Scientist: The target is an HxlR family transcriptional regulator from Cyanobacteriota.

Target sequence: MQLSQSRNLPKKIPASQPTVAHIVEHTLGCKWMLEVLRLIRQGINRPGAMTRATEGLTTKVLNERLVDLVNFGIVEKVAYPEIPPRVEYKLTAFGSRFVEILDMIDDLEEYCQSRL

Starting binder: SKDEEIREIFRKIYAIFEKLRELFEEFFEFRRRRREREKEEDEEEEEEEKMFIKFFMKFIMIIEMKIKILMKALQ

Folding the sequences together gives this model.
């Protein structure tokens, strides 16, 4: 985490935002992969649209994540012979099951939030 | 009741990790069948599997951290 944080490494706990998500983003390097999956699931499946929809997501990082997702079999690249070429990324059957876990996590978060 | 809420939370957590286990196994089963069909192995495919394992482990860690934060907030 950035800055003076509270009690340092053990603080685990800022007040206003989910600190875990930010720590994970910096240490694991997979933040953008999850965001790209969410975008594709929402129907935002063209690279230019993805960068426009996501502040801070550069074309370089996006392309790296897309290559990984294709190699993992989570996403497939579909190229259309147009000028300029139109490329879309779509979830595979395996990928759809993968993003279901994201829905399950969202459901857990909503359940917990309704109890606070 | 509070006990029922906690049990439901653990039930949801269990379902998430059971799904994670299923996906991990499915990834390698699919690739095993492909290798048998094409009768090929190469270092590139092995590297892709290593990359997936690394990604999957990080994904699990993210989920565990989110769950810990959620559980702490409920206390």
């Amino acid at each position: 985490m950035q800055l003076s944080q509270s009690r340092n490494l053990p603080k685990k706990i800022p007040a206003s935002q989910p600190t875990v998500a930010h720590i994970v983003e910096h240490t694991l390097g997979c933040k953008w992969m999850l965001e790209v999956l969410r975008l594709i699931r929402q129907g935002i499946n063209r690279p230019g649209a993805m960068t426009r929809a996501t502040e801070g997501l550069t074309t370089k990082v996006l392309n790296e994540r897309l290559v990984d997702l294709v190699n993992f079999g989570i996403v497939e690249k579909v190229a259309y012979p147009e000028i300029p070429p139109r490329v879309e990324y779509k979830l595979t059957a395996f990928g759809s099951r993968f993003v279901e876990i994201l829905d399950m996590i969202d459901d857990l978060e909503e359940y917990c939030q309704s109890r606070l | 009741s509070k006990d029922e809420e906690i049990r439901e939370i653990f039930r949801k957590i269990y379902a998430i990790f059971e799904k994670l286990r299923e996906l991990f196994e499915e990834f390698f089963e699919f690739r095993r069948r492909r290798r048998e069909r094409e009768k090929e192995e190469d270092e590139e495919e092995e590297e892709e599997e290593k990359m997936f394992i690394k990604f999957f482990m990080k994904f699990i860690m993210i989920i565990e951290m989110k769950i810990k934060i959620l559980m702490k907030a409920l206390q």

Colleague: Every structure and outcome here comes from computation, not from an assay.

Scientist: What happens if the binder takes isoleucine 9 to valine and methionine 51 to lysine?

Colleague: The mutant is predicted to strengthen binding and becomes the running best. Val9 touches the target's Tyr111 and Cys112, as isoleucine does. Lys51 keeps methionine's contact with target Phe72 and adds a salt bridge to Asp68. That charge pair plausibly explains the gain, though neither substitution is tested alone.

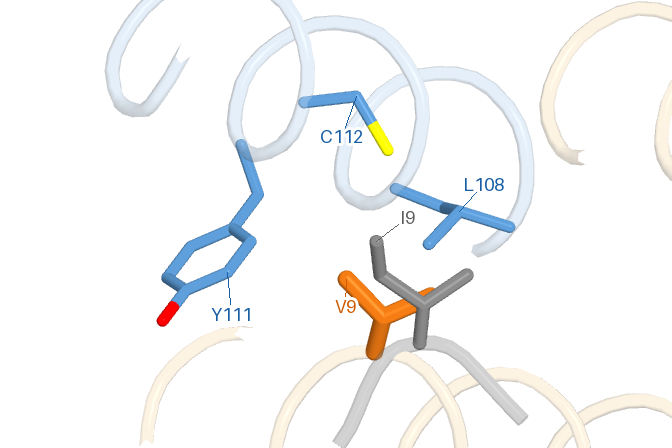
Isoleucine 9 to valine, with the old side chain gray, the new one orange, and target Leu108, Tyr111 and Cys112 blue. Throughout, dashed lines are the polar contacts of just the one model drawn; the discussion ignores those that don't recur across predictions.

Scientist: From there, what about valine 9 to isoleucine with phenylalanine 27 to leucine?

Colleague: That is predicted to weaken binding greatly, so the running best stands. Position 9 still meets target Tyr111 and Cys112, and position 27 still meets Phe94. However, the binder shifts, and its Phe55 and Phe59 both lose target Leu34. The local contacts don't explain the shift.

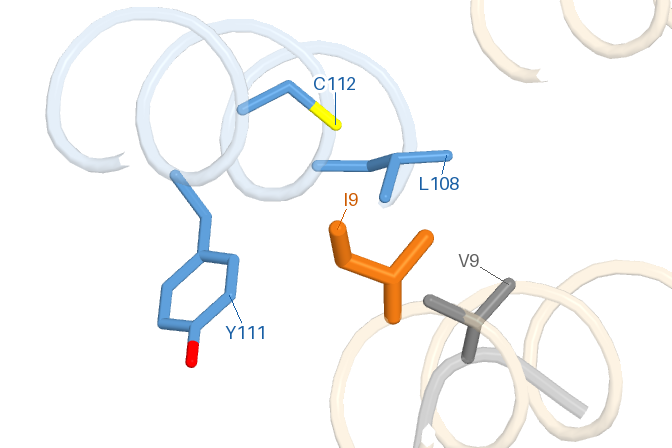
Valine 9 to isoleucine, beside target Leu108, Tyr111 and Cys112.

Scientist: And phenylalanine 52 to histidine with phenylalanine 55 to glutamate?

Colleague: The pair is expected to hurt badly and is dropped. Binder Phe55 lies against the target's hydrophobic Met33, Leu34, Phe72, Ile74 and Phe98. Glutamate keeps only Phe72 and brings a negative charge near target Asp68, whose salt bridge to binder Lys51 disappears. His52 trades target Phe72 and Phe94 for Asn71. Lost nonpolar contact and charge repulsion probably both contribute.

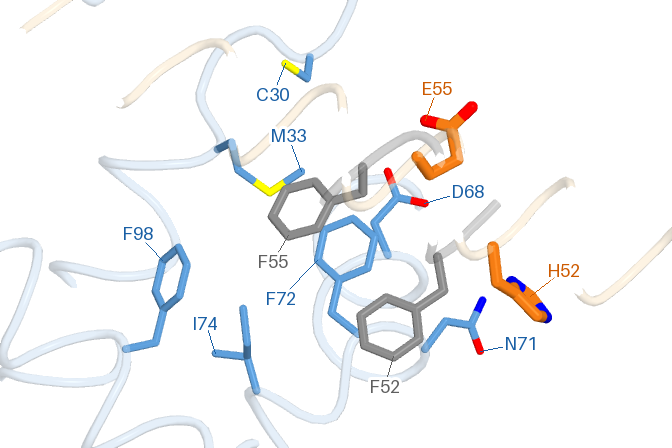
Phenylalanine 55 to glutamate and phenylalanine 52 to histidine, near target Met33, Asp68, Asn71, Phe72 and Phe98.

Scientist: How about phenylalanine 55 to threonine, methionine 61 to glutamate and isoleucine 62 to lysine?

Colleague: Together they are predicted to impair binding severely, and none is kept. This mutant cannot be placed reliably, so its contacts are unknown. In the running best, Met61 grazes target Leu28, and Ile62 rests on target Glu25 and Cys30. Threonine seems too small and polar to replace the binder's Phe55 ring, but the blame may be shared.

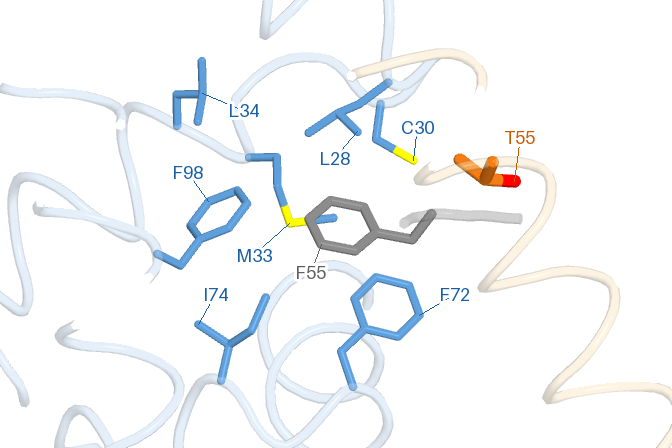
Phenylalanine 55 to threonine, with target Met33, Leu34, Phe72, Ile74 and Phe98.

Scientist: What do phenylalanine 55 to tyrosine and isoleucine 63 to methionine do?

Colleague: They are predicted to weaken binding sharply, leaving the running best in place. The binder moves, and Tyr55 leaves target Leu34, Phe72 and Ile74 for Val24, Leu28 and Cys30. Met63 keeps target Ile105 but swaps Ile101 for Leu108. Tyrosine's hydroxyl may be costly to bury among nonpolar side chains, although methionine could also drive the move.

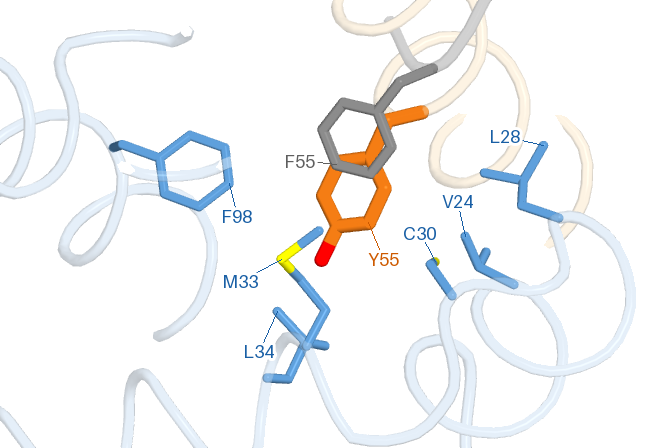
Phenylalanine 55 to tyrosine, with the old binder laid onto the new pose, near target Val24, Leu28, Cys30, Met33 and Phe98.

Scientist: What about phenylalanine 27 to proline and methionine 61 to leucine?

Colleague: This mutant is expected to hurt a great deal and is set aside. Pro27 still touches target Phe94, but its binder neighbour Glu26 no longer does, and Leu61 loses methionine's faint contact with target Leu28. Proline lacks a backbone hydrogen bond donor, so it may distort the binder's first helix.

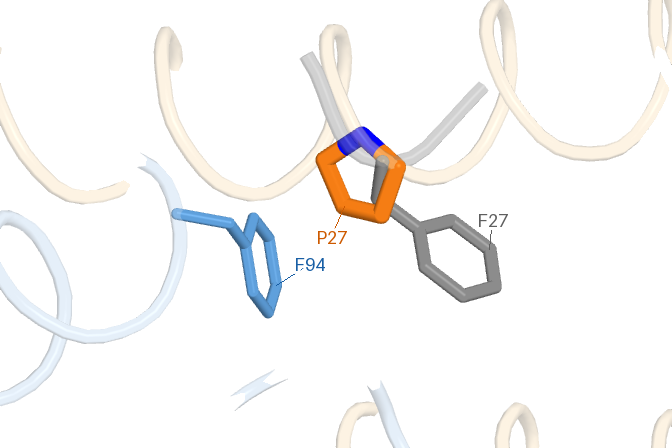
Phenylalanine 27 to proline, beside target Phe94.

Scientist: And phenylalanine 52 to glutamate with phenylalanine 59 to tyrosine?

Colleague: The combination is predicted to impair binding heavily, so both phenylalanines stay. No dependable arrangement of the complex emerges. In the running best, Phe52 covers target Phe72 and Phe94, while Phe59 sits among target Leu34, Phe98, Ile101 and Leu102. Those greasy surfaces presumably offer little to a carboxylate or a hydroxyl.

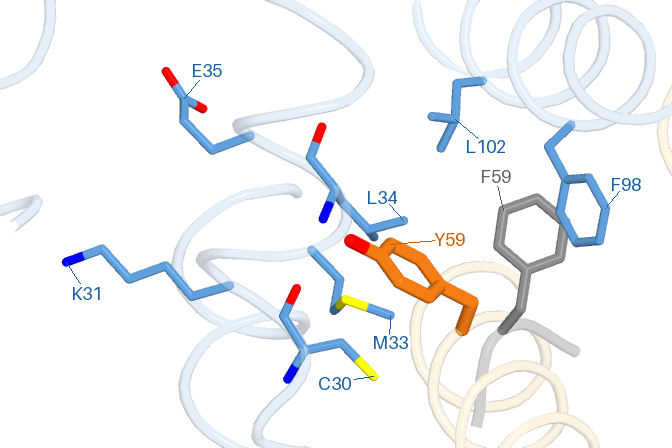
Phenylalanine 59 to tyrosine, with the mutant laid onto the earlier pose, near target Met33, Leu34, Phe98 and Leu102.

Scientist: How does isoleucine 16 to leucine fare with phenylalanine 56 to glutamine?

Colleague: It is predicted to weaken binding greatly and is discarded. The mutant's placement is too uncertain to read contacts from. Beforehand, binder Ile16 meets target Met104, Ile105 and Leu108, and binder Phe56 meets target Phe98. Replacing a ring with a polar amide is the larger chemical change, but leucine's different branching could matter too.

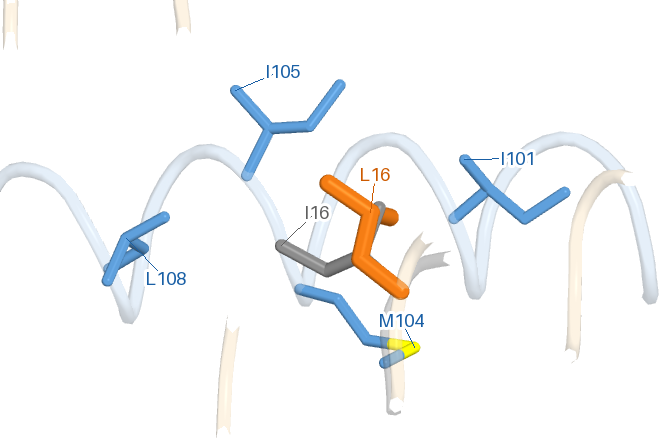
Isoleucine 16 to leucine, with target Ile101, Met104, Ile105 and Leu108.

Scientist: What about phenylalanine 27 to histidine and glutamate 48 to isoleucine?

Colleague: These are predicted to improve binding, and both enter the running best. His27 keeps a flat ring against target Phe94. Binder Glu48 hydrogen bonds to target Asn71 but sits near the negative Asp68, whereas Ile48 lies against Asn71 and Phe72 without a charge. Relief of that repulsion may outweigh the lost hydrogen bond, though histidine's share is unknown.

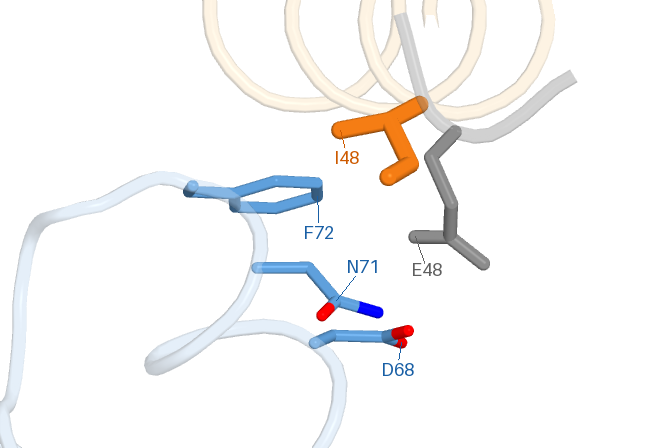
Glutamate 48 to isoleucine, beside target Asp68, Asn71 and Phe72.

Scientist: And leucine 23 to phenylalanine, lysine 58 to tryptophan and isoleucine 69 to methionine?

Colleague: The trio is expected to help and is carried forward. Phe23 keeps leucine's contacts with target Phe94, Arg97 and Phe98 and also reaches Ile74 and Ile101. Trp58 gives up lysine's hydrogen bond to the target's Leu28 backbone and spreads over Cys30, Lys31 and Leu34. Met69 loses isoleucine's contact with target Val20. The larger rings probably fill the surface better, but their effects can't be separated.

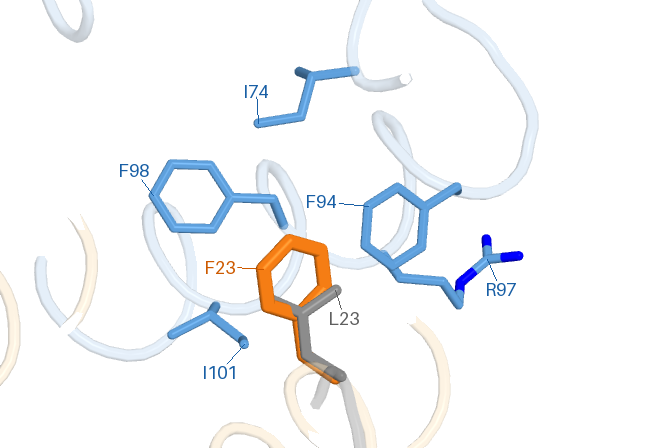
Leucine 23 to phenylalanine, among target Ile74, Phe94, Arg97, Phe98 and Ile101.

Scientist: What comes of lysine 2 to arginine, glutamate 18 to arginine and phenylalanine 55 to valine?

Colleague: They are predicted to impair binding severely, so the running best is unchanged. Arg2 only brushes target Leu116, and position 18 has no stable contact either way. Binder Phe55 spans target Cys30, Met33, Leu34, Phe72 and Phe98, while valine reaches just Phe72. That suggests the site needs bulk as well as hydrophobicity.

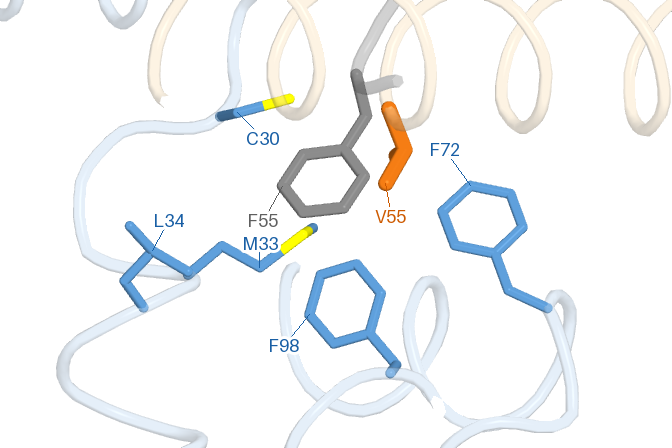
Phenylalanine 55 to valine, with target Cys30, Met33, Leu34, Phe72 and Phe98.

Scientist: How about isoleucine 16 to valine and leucine 74 to methionine?

Colleague: That mutant is predicted to weaken binding and isn't kept. The shorter Val16 holds target Met104 and Ile105 but loses Leu108. Met74 keeps target Cys112 and adds Leu116. The binder also shifts, and its Arg31 loses a hydrogen bond to target Asn71, so the losses may outweigh methionine's extra reach.

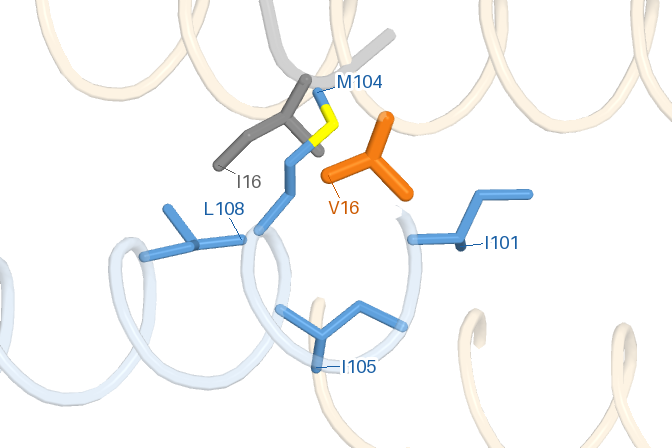
Isoleucine 16 to valine, near target Ile101, Met104, Ile105 and Leu108.

Scientist: And alanine 15 to leucine with arginine 31 to methionine?

Colleague: The pair is expected to hurt, so neither is adopted. Position 15 only skims target Met104 with either side chain. Binder Arg31 donates a hydrogen bond to the backbone of target Asn71, which methionine's side chain cannot do, and Met31 finds no lasting contact. That loss is the likelier cause.

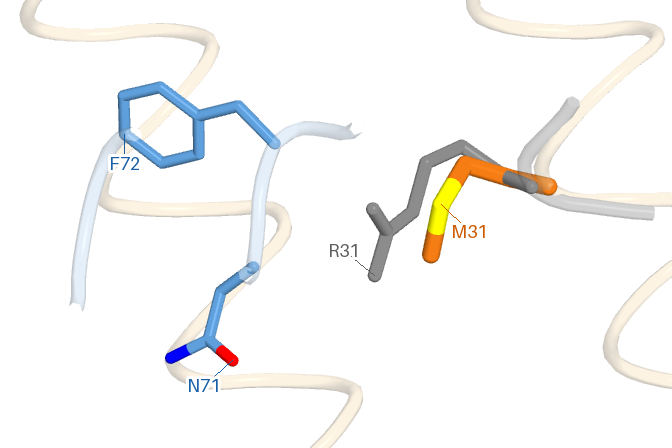
Arginine 31 to methionine, beside target Asn71 and Phe72.

Scientist: What about isoleucine 62 to lysine and isoleucine 63 to valine?

Colleague: Binding is predicted to stay about the same, and the running best is retained. In this design, position 62 has no consistent target partner before or after, and Val63 still reaches target Ile105. A charge outside the contacts and a small trim that preserves packing both appear tolerable.

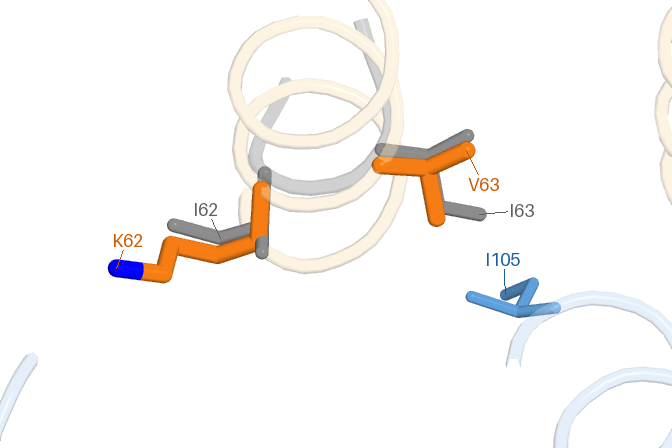
Isoleucine 63 to valine and isoleucine 62 to lysine, with target Ile105.

Scientist: What do phenylalanine 59 to leucine and lysine 66 to tyrosine do?

Colleague: They are predicted to weaken binding greatly and are left out. Binder Phe59 touches target Leu34, Phe98, Ile101, Leu102 and Ile105, but leucine keeps only Phe98. Tyr66 lies against target Val20, Leu108, Glu109 and Cys112, forfeiting lysine's salt bridge to Glu109, and the binder settles differently. Either the lost ring or the lost charge pair could be responsible.

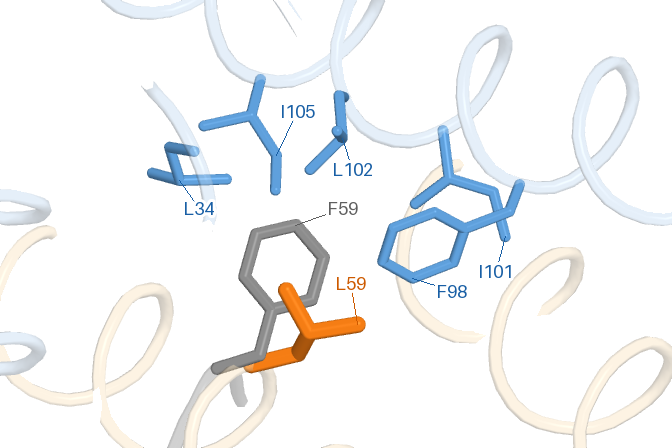
Phenylalanine 59 to leucine, among target Leu34, Phe98, Ile101, Leu102 and Ile105.

Scientist: And glutamate 8 to isoleucine with lysine 54 to threonine?

Colleague: This is predicted to impair binding, so the running best holds. Ile8 touches target Tyr111 as glutamate does, while the short Thr54 loses lysine's contact with target His26. The bond from binder Arg31 to target Asn71 also goes. Lysine's length may help seat the binder, though this mutant doesn't isolate it.

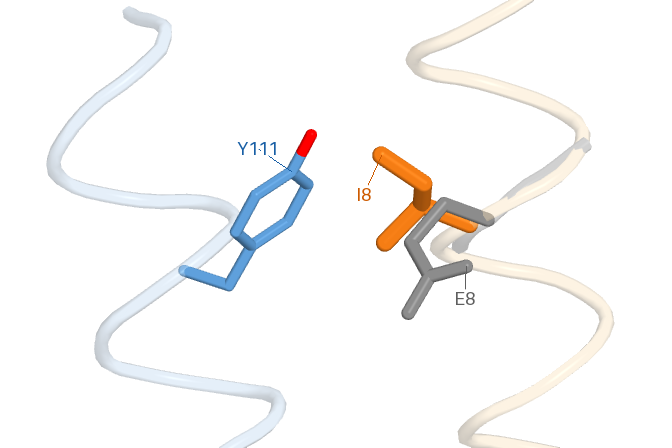
Glutamate 8 to isoleucine, beside target Tyr111.

Scientist: Which design is best overall?

Colleague: The binder carrying Val9, Phe23, His27, Ile48, Lys51, Trp58 and Met69, a combination predicted to improve binding greatly over the start.

Final binder: SKDEEIREVFRKIYAIFEKLREFFEEHFEFRRRRREREKEEDEEEEEIEKKFIKFFMWFIMIIEMKIKMLMKALQ

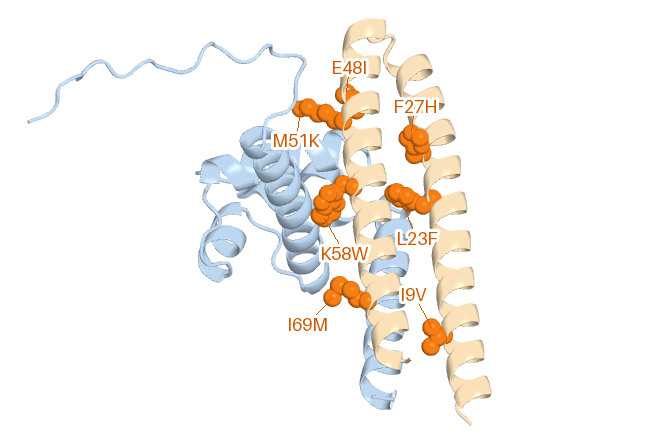
The final complex, with the target pale blue, the binder pale orange, and side chains that differ from the start as orange spheres.

Scientist: So what does this target want from a binder?

Colleague: The predictions favor large aromatic side chains over its hydrophobic face. Binder Phe55 and Phe59 sit at the centre, against target Leu34 and Phe98, supported by the binder's Phe23, Phe52, Phe56 and Trp58. They also favor isoleucine at binder position 16 and a flat ring at 27.

Around that core, they favor an uncharged residue at binder position 48, Lys51 paired with target Asp68, Lys66 paired with target Glu109, Arg31 reaching the target's Asn71 backbone, and a long side chain at 54.

They disfavor smaller or more polar replacements for the central phenylalanines, even tyrosine, as well as negative charge near target Asp68 and proline within the binder's first helix. Since every mutant combines substitutions, each preference for a single position remains an inference.